Client: My target is a putative bacterial pre-16S rRNA nuclease: MSQPLSQPTAHLWLGFDFGERRIGVAVGQSVTGQARPLSVLPTKQRGQPDWMAIEKVLKTWSPQGVVVGIPRRDDGSAYPVTAQAERFARQLHGRYHLRTETADERLSSFEASERLGFGKQQAALDAGAAAVILETWFSQHRSLDSIRSDHAQQ

The starting minibinder is: QSEEDRRLEAMMSMVKAALAILREKVAKAPSISPEEKEEFYRAYDEFMRTGSMRSFRPALRILRKLR

Backbone model:
């Protein structure tokens, strides 16, 4: 290793709302259970993450772990994007050796919001969705202290 | 103050603007019941006051119902 890797920032997490054209990003703190929308990263091609942009975010924030929302219909069935989101989570883990968690997400795609005409503010909805994903994951792990020992190994 | 803080503040402002657009769409949507509209308005007002993402989820849920 020619340069030291950044030390993870304790209790800091990123959340991702994966989409074929854009990836929403949020940052949060597991000890407070709160997240904030951070940014939106355009994909390079449909379904292909911009890994340089993702790496820059990871280096800037040095998260302890990340959460990827896995979108599903209300009955649990998959959208076409579902497998891509699962692959994105595996790629985050494989490329960066990050603790990578997934969250089952019933907020059916913000692709529908594009049909509704949000204009320049569409990116912000994606970042907001990432924040909701991250906060939901925090709340589902009720004791934030217990995340370190039991659920971190799951 | 820091660049990261400015980025977070700017993004929150954009989220609030997006939510204001959503509010206009909800108000005009025949597919949203009056009770659902009231729930959305309460979540919208709380989010605008506090910035808490807990209030944002109910506001976002409505997107699935808009046609």
């Amino acid at each position: 290793m020619s340069q030291p890797l950044s030390q993870p920032t304790a209790h800091l997490w990123l959340g991702f709302d994966f989409g074929e054209r854009r990836i929403g990003v949020a940052v949060g703190q597991s000890v407070t259970g709160q997240a904030r929308p951070l940014s939106v990263l355009p994909t390079k091609q449909r379904g292909q993450p911009d890994w340089m942009a993702i790496e820059k975010v990871l280096k800037t924030w040095s998260p302890q772990g990340v959460v990827v929302g896995i979108p599903r219909r209300d009955d649990g069935s998959a959208y076409p994007v579902t497998a891509q989101a699962e692959r994105f989570a595996r790629q985050l883990h494989g490329r960066y050796h990050l603790r990578t968690e997934t969250a089952d997400e019933r907020l059916s795609s913000f692709e529908a919001s594009e049909r509704l005409g949000f204009g320049k503010q569409q990116a912000a909805l994606d970042a907001g969705a990432a924040a909701v994903i991250l906060e939901t994951w925090f709340s589902q792990h009720r004791s934030l202290d217990s995340i370190r020992s039991d659920h971190a190994q799951q | 103050q820091s660049e990261e803080d400015r980025r977070l503040e700017a993004m929150m402002s954009m989220v609030k603007a997006a939510l204001a657009i959503l509010r206009e769409k909800v108000a005009k949507a025949p597919s949203i019941s009056p009770e659902e509209k009231e729930e959305f308005y309460r979540a919208y007002d709380e989010f605008m006051r506090t910035g808490s993402m807990r209030s944002f989820r109910p506001a976002l849920r409505i997107l699935r119902k808009l046609r």

How does it sit?

Consultant: Its first helix runs from the target's Trp61 past Pro37 to Phe118. Its third covers the target's Gly128 and Val132 and forms salt bridges with Glu105 and Asp74. All structures and changes in binding here are predictions, not measurements.

Client: I'll name substitutions on the binder and their contacts on the target. Try tyrosine in place of Leu8, methionine for Ala18, arginine for Lys25 and asparagine for Arg57. The originals touch Leu38, Gln121, Leu116 and Glu105, respectively.

Consultant: A large predicted loss, with no reliable pose. Added bulk or the missing salt bridge could be responsible.

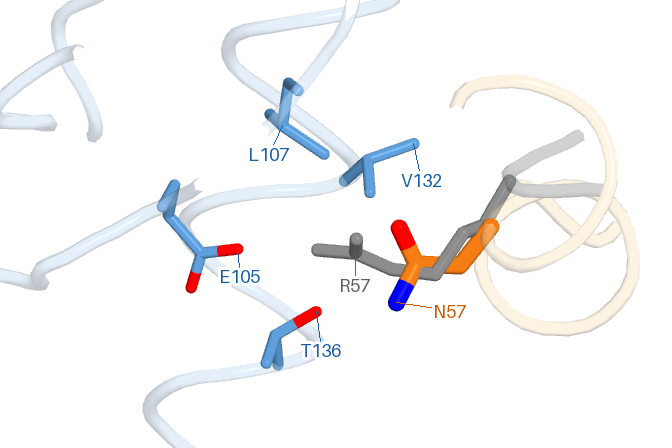
Asparagine replacing Arg57 near Glu105 and Val132, with the old side chain gray, the new orange and target residues blue. Each close-up shows one of several predicted models, with close polar atoms joined by dashes; the text goes by what most predictions agree on, which may be fewer bonds.

Client: What about aspartate in place of both Glu4, which lies against Thr60 and Trp61, and Glu9, which grazes Arg36?

Consultant: Predicted binding is essentially unchanged. Asp4 keeps only Trp61, while Asp9 pairs with Arg36, perhaps too exposed a salt bridge to add much.

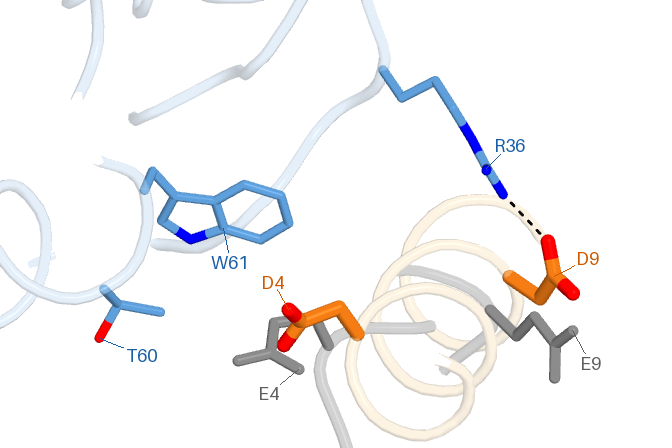
Aspartates at 4 and 9, with Arg36, Thr60 and Trp61.

Client: Leucine in place of Lys25 and Met53, with valine for Phe56 and Arg57? Lys25 hydrogen-bonds to Leu116's backbone, and the others all touch Val132.

Consultant: Expect a much weaker binder. No convincing pose emerges, possibly because shorter side chains leave that surface poorly covered.

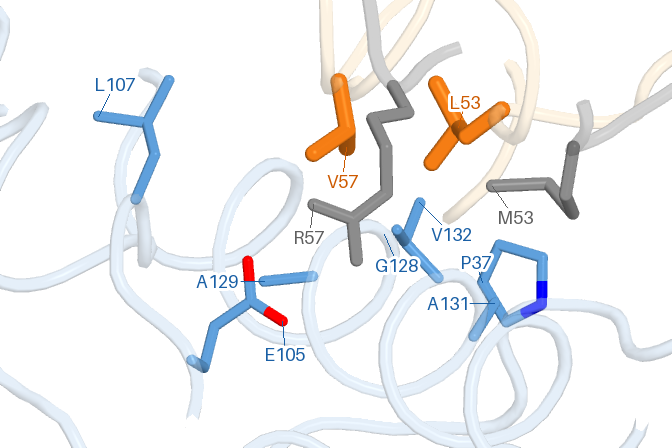
Leucine at 53 and valine at 57, with Pro37, Glu105 and Val132.

Client: Tryptophan in place of Glu4, serine for Leu8, aspartate for Glu9 and alanine for Glu38? Leu8 touches Val27, Arg36 and Leu38, while Glu38 has no lasting contact.

Consultant: The prediction hardly moves. Trp4 covers Val27 and Trp61, and both Ser8 and Asp9 bond to Arg36, which may offset the missing leucine.

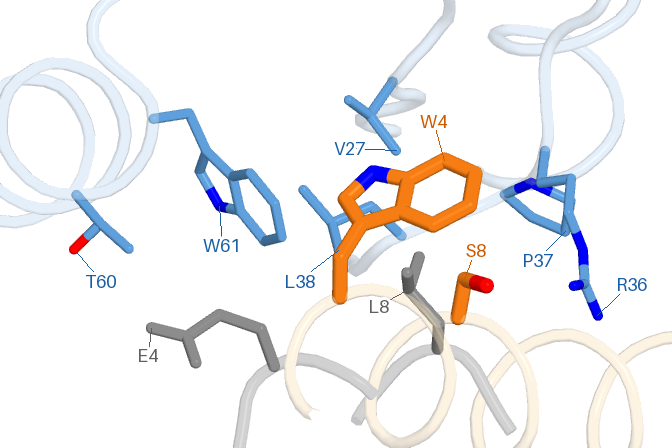
Serine at 8 and tryptophan at 4, with Val27, Arg36 and Trp61.

Client: Aspartate in place of Glu4 again, with methionine for Val15, which rests on Pro37 and Ala124?

Consultant: That brings a predicted loss. Met15 leaves both partners for Gly128. Since Asp4 is tolerated earlier, the likelier cause is methionine overshooting a spot suited to compact valine.

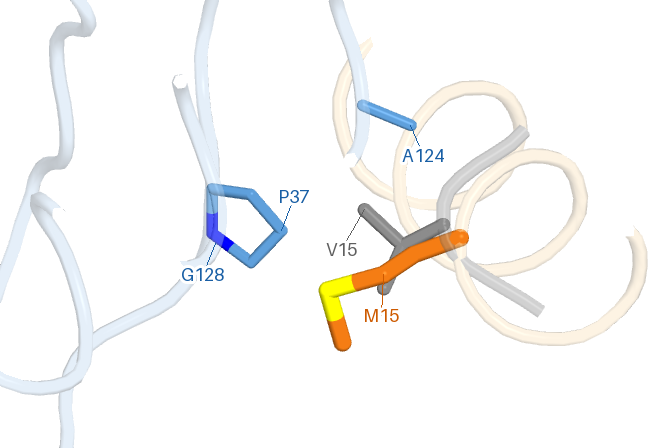
Methionine replacing Val15, with Pro37, Ala124 and Gly128.

Client: Proline in place of Phe56, which covers Gly128 and Val132, and lysine for Arg64, which bonds to Asp74 and Arg106's backbone?

Consultant: The predicted loss is large. Pro56 only brushes Val132, and Lys64 makes neither bond. Proline lacks the broad aromatic face and can distort a helix, though either substitution could be responsible.

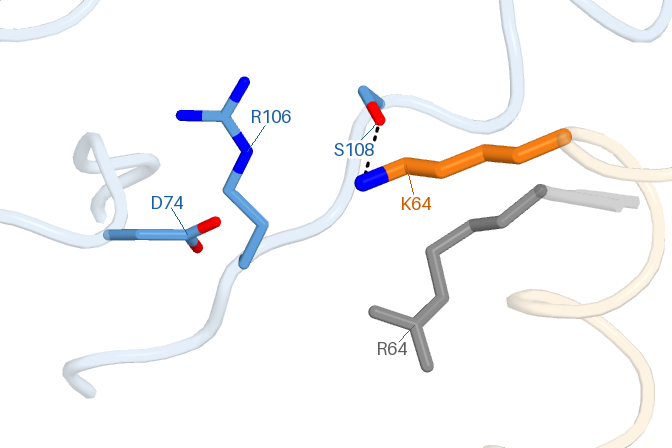
Lysine replacing Arg64, with Asp74, Arg106 and Ser108.

Client: Phenylalanine in place of Arg7, which leans on Leu38, and glycine for Glu9, beside Arg36?

Consultant: This variant is expected to be a weaker binder. Phe7 finds no stable partner, and Gly9, still skimming Arg36, may loosen the helix.

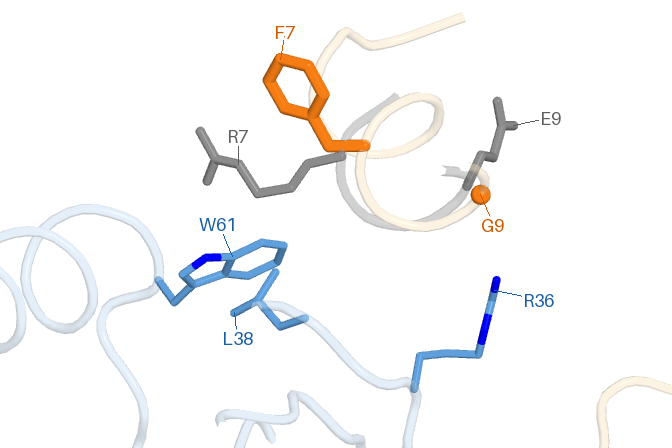
Phenylalanine at 7 and glycine at 9, with Arg36, Leu38 and Trp61.

Client: Tyrosine in place of Leu8, on Val27 and Leu38, with asparagine for Arg64, Asp74's partner?

Consultant: A large predicted loss, without a dependable pose. Both tyrosine variants fare this way, so the ring may crowd the site, but uncharged asparagine also cannot maintain the salt bridge.

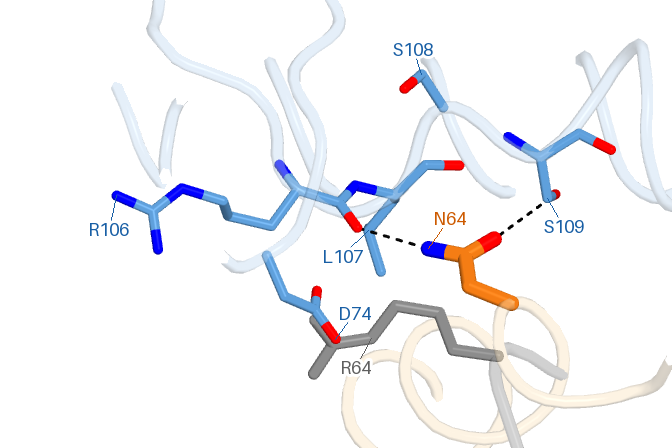
Asparagine replacing Arg64, with Asp74 and Arg106.

Client: Glutamate in place of Arg7 and Met11, alanine for Leu8 and aspartate for Glu9? Met11 spans Pro37, Leu38, Ser39, Ala124 and Ala127.

Consultant: The result is a predicted loss. Asp9 pairs with Arg36, but Ala8 loses Val27 and Leu38. Glu11 keeps most of methionine's neighbors, probably at the cost of placing charge against a largely nonpolar patch.

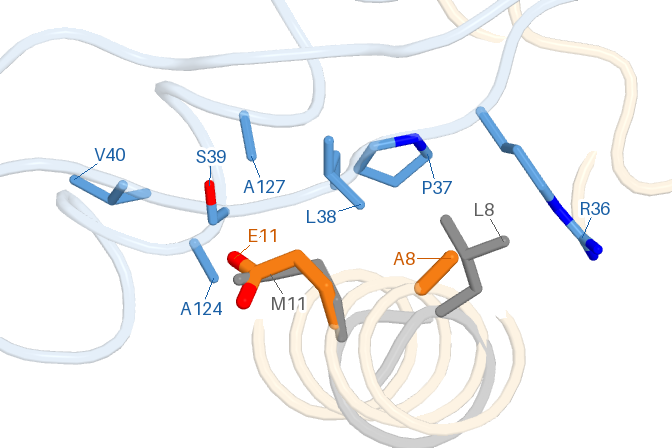
Glutamate at 11 and alanine at 8, with Pro37, Leu38 and Ala127.

Client: Tyrosine in place of that same Met11, isoleucine for Met14, tryptophan for Lys25 and serine for Arg57? Met14 just reaches Ala124, while Lys25 and Arg57 bond to Leu116 and Glu105.

Consultant: It should be a far weaker binder, and its placement is uncertain. Rigid tyrosine may not fit where methionine bends, but four substitutions obscure the cause.

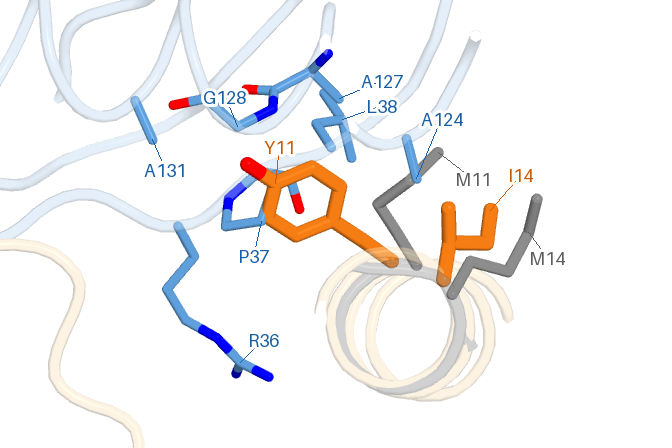
Tyrosine at 11 and isoleucine at 14, overlaid on the parent's pose near Pro37 and Ala124.

Client: Phenylalanine in place of Glu4, on Thr60 and Trp61, and lysine for Leu60, on Phe110 and Ala129?

Consultant: A predicted loss. Phe4 keeps both contacts, while Lys60 leaves Ala129 and bonds to Glu105 and Leu107's backbone. Those bonds may not repay the cost of stripping water from lysine.

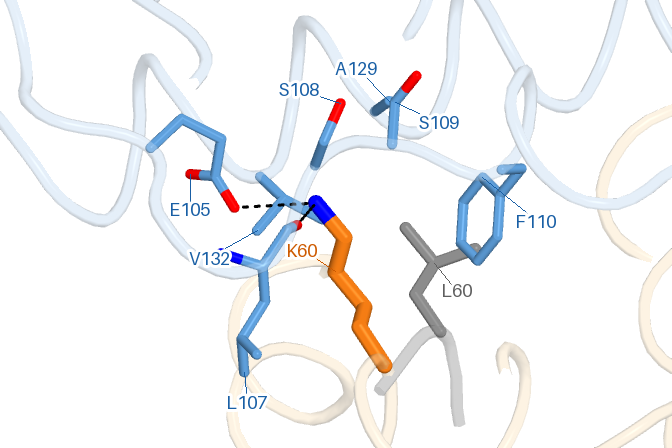
Lysine replacing Leu60, with Glu105, Leu107, Phe110 and Ala129.

Client: Arginine in place of Leu22, serine for Arg57, leucine for Arg61 and isoleucine for Arg64? Leu22 touches Phe118, Arg61 grazes Leu107, and the other arginines form the salt bridges.

Consultant: Expect a weaker binder. The pose shifts, putting Leu61 against Val132 and Ile133, and Arg22 and Ile64 against Leu125. The new packing apparently cannot replace the lost bridges and Phe118 contacts.

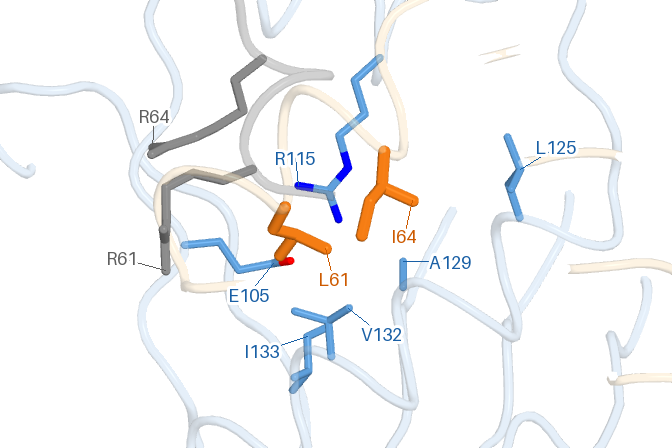
Isoleucine at 64 and leucine at 61 near Leu125 and Val132, with the old binder overlaid on the new pose.

Client: Leucine in place of Glu4, valine for Ala17, arginine for Met53 and alanine for Leu63? Ala17 has no regular partner, Met53 lies among Pro37, Gly128 and Ala131, and Leu63 touches Phe110 and Phe118.

Consultant: A large predicted loss, with no settled pose. Plausibly arginine suits that nonpolar hollow poorly, and alanine cannot reach the phenylalanines.

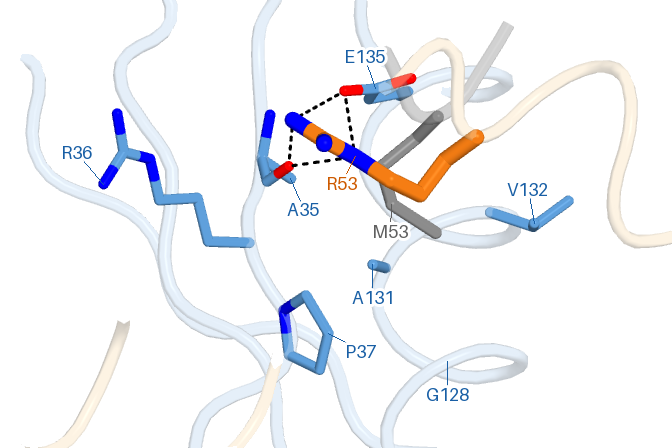
Arginine replacing Met53, with Pro37, Gly128, Ala131 and Glu135.

Client: Histidine in place of Val15, on Pro37 and Ala124, and isoleucine for Leu63, on those phenylalanines?

Consultant: This one is expected to bind more weakly. His15 hydrogen-bonds to Ala124's backbone but, like methionine, trades Pro37 for Gly128. Ile63 loses its contacts, so shape may matter at both positions.

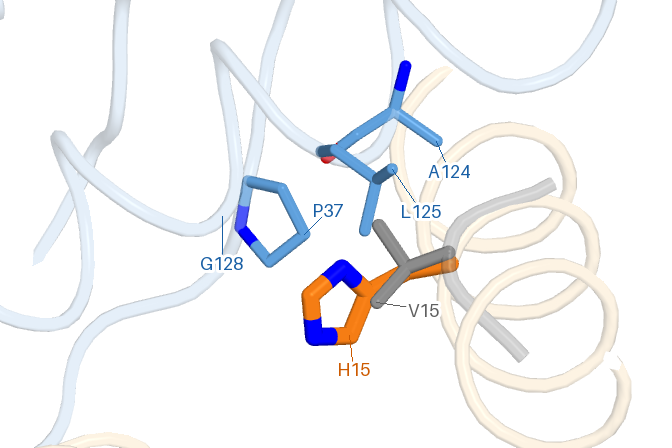
Histidine replacing Val15, with Pro37, Ala124 and Gly128.

Client: Serine in place of Gln1, which has no steady partner, and alanine for Arg7, on Leu38?

Consultant: A predicted gain, so this variant becomes the parent. Ala7 scarcely reaches Leu38 and Ser1 stays free, while the binder's Arg64 adds a backbone hydrogen bond to the target's Arg115. The local contacts don't explain the gain.

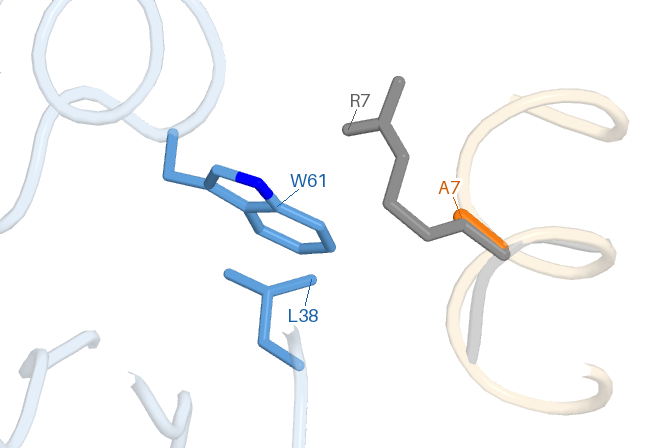
Alanine replacing Arg7, with Leu38 and Trp61.

Client: On that parent, tryptophan in place of Glu4, lysine for Met14, arginine for Lys25 and glycine for Arg57? Glu4 touches Thr60 and Trp61, Met14 and Lys25 graze Ala124 and Leu116, and Arg57 hydrogen-bonds to Thr136.

Consultant: It is expected to be a stronger binder, and all four substitutions carry forward. Trp4 lies against Trp61, Arg25 hydrogen-bonds to Gly117's backbone, and Lys14 and Gly57 make only glancing contact. Aromatic packing and the new bond may help, but neither is isolated. Arg57 is evidently dispensable here.

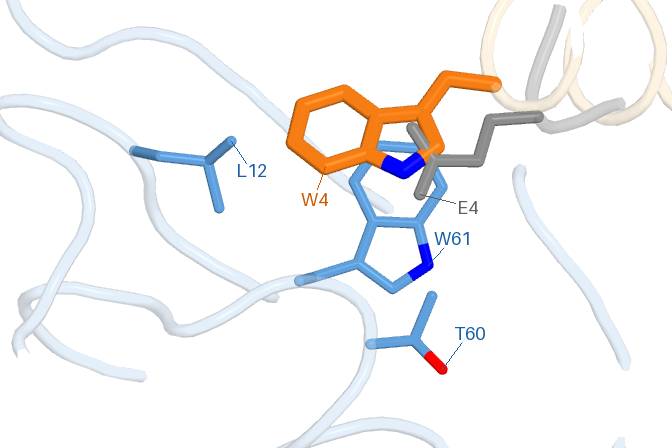
Tryptophan replacing Glu4, with Thr60 and Trp61.

Client: Methionine in place of Ala18, histidine for Met53, valine for Leu66 and tyrosine for Arg67? The first three touch Gln121, Pro37 and Phe118, respectively, and Arg67 skims Leu116.

Consultant: Against the new parent, a large predicted loss with no trustworthy pose. That recurs whenever position 18 gets methionine or Met53 is replaced, suggesting tight fits, though other substitutions always accompany them.

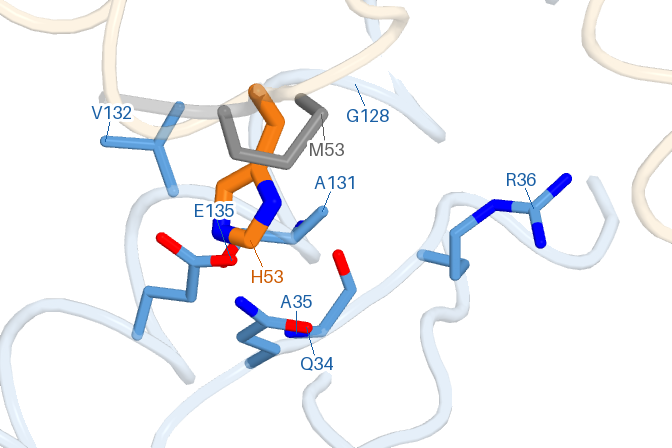
Histidine replacing Met53, overlaid on the parent's pose near Gly128, Ala131 and Glu135.

Client: Serine in place of Ala7, lysine for Leu19, isoleucine for Leu66 and asparagine for Arg67? Leu66 rests on Phe118, while the others lightly touch Leu38, Leu125 and Leu116.

Consultant: Expect a much weaker binder, again without a clear pose. Charge beside Leu125 or a poorer fit against Phe118 might explain it.

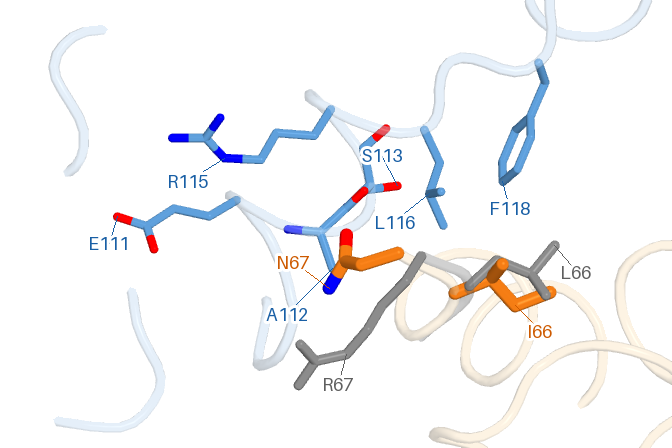
Asparagine at 67 and isoleucine at 66, overlaid on the parent's pose near Leu116 and Phe118.

Client: Serine in place of Ala18, aspartate for Arg54, arginine for Gly57 and glycine for Leu66? Ala18 and Leu66 touch Gln121 and Phe118, while Arg54 and Gly57 brush Glu135 and Val132.

Consultant: The predicted loss is large, although Ser18 hydrogen-bonds to Gln121's backbone and Arg57 to Thr136. Asp54 sits near the like-charged Glu135 and Gly66 gives up Phe118, which probably outweighs those bonds.

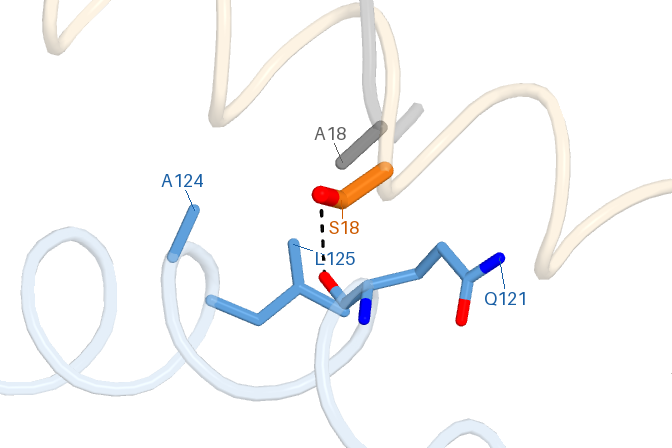
Serine replacing Ala18, with Gln121, Ala124 and Leu125.

Client: Which design comes out best?

Consultant: The parent carrying Ser1, Trp4, Ala7, Lys14, Arg25 and Gly57, a predicted gain over the start with a confidently modeled interface: SSEWDRALEAMMSKVKAALAILRERVAKAPSISPEEKEEFYRAYDEFMRTGSMRSFGPALRILRKLR

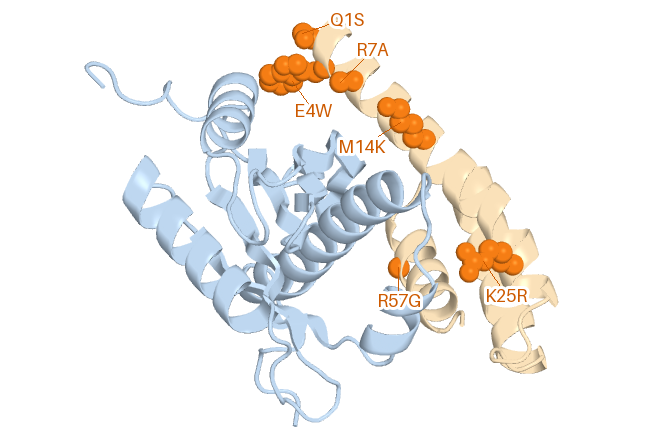
The final complex, target pale blue and binder pale orange, with side chains that differ from the start as orange spheres.

Client: So what does this target want?

Consultant: The predictions favor closely fitting nonpolar side chains. Around the target's Pro37, that means flexible methionines at binder positions 11 and 53, compact valine at 15 and leucine at 8, though serine there is tolerated alongside Trp4. Small Ala18 suits the target's Gln121, Phe56 covers its Gly128 and Val132, and leucines at 22, 60, 63 and 66 cover its Phe118, Leu125 and Ala129.

At the edges, they favor keeping Arg64, which now pairs with the target's Glu105, and they accommodate Trp4 and Arg25. They disfavor extra bulk at 8, 15 and 18, charge at 11, 53 and 60, and an acid beside the target's Glu135. Because substitutions always come in groups, these preferences are inferences, but a new hydrogen bond or salt bridge seldom seems to make up for lost packing.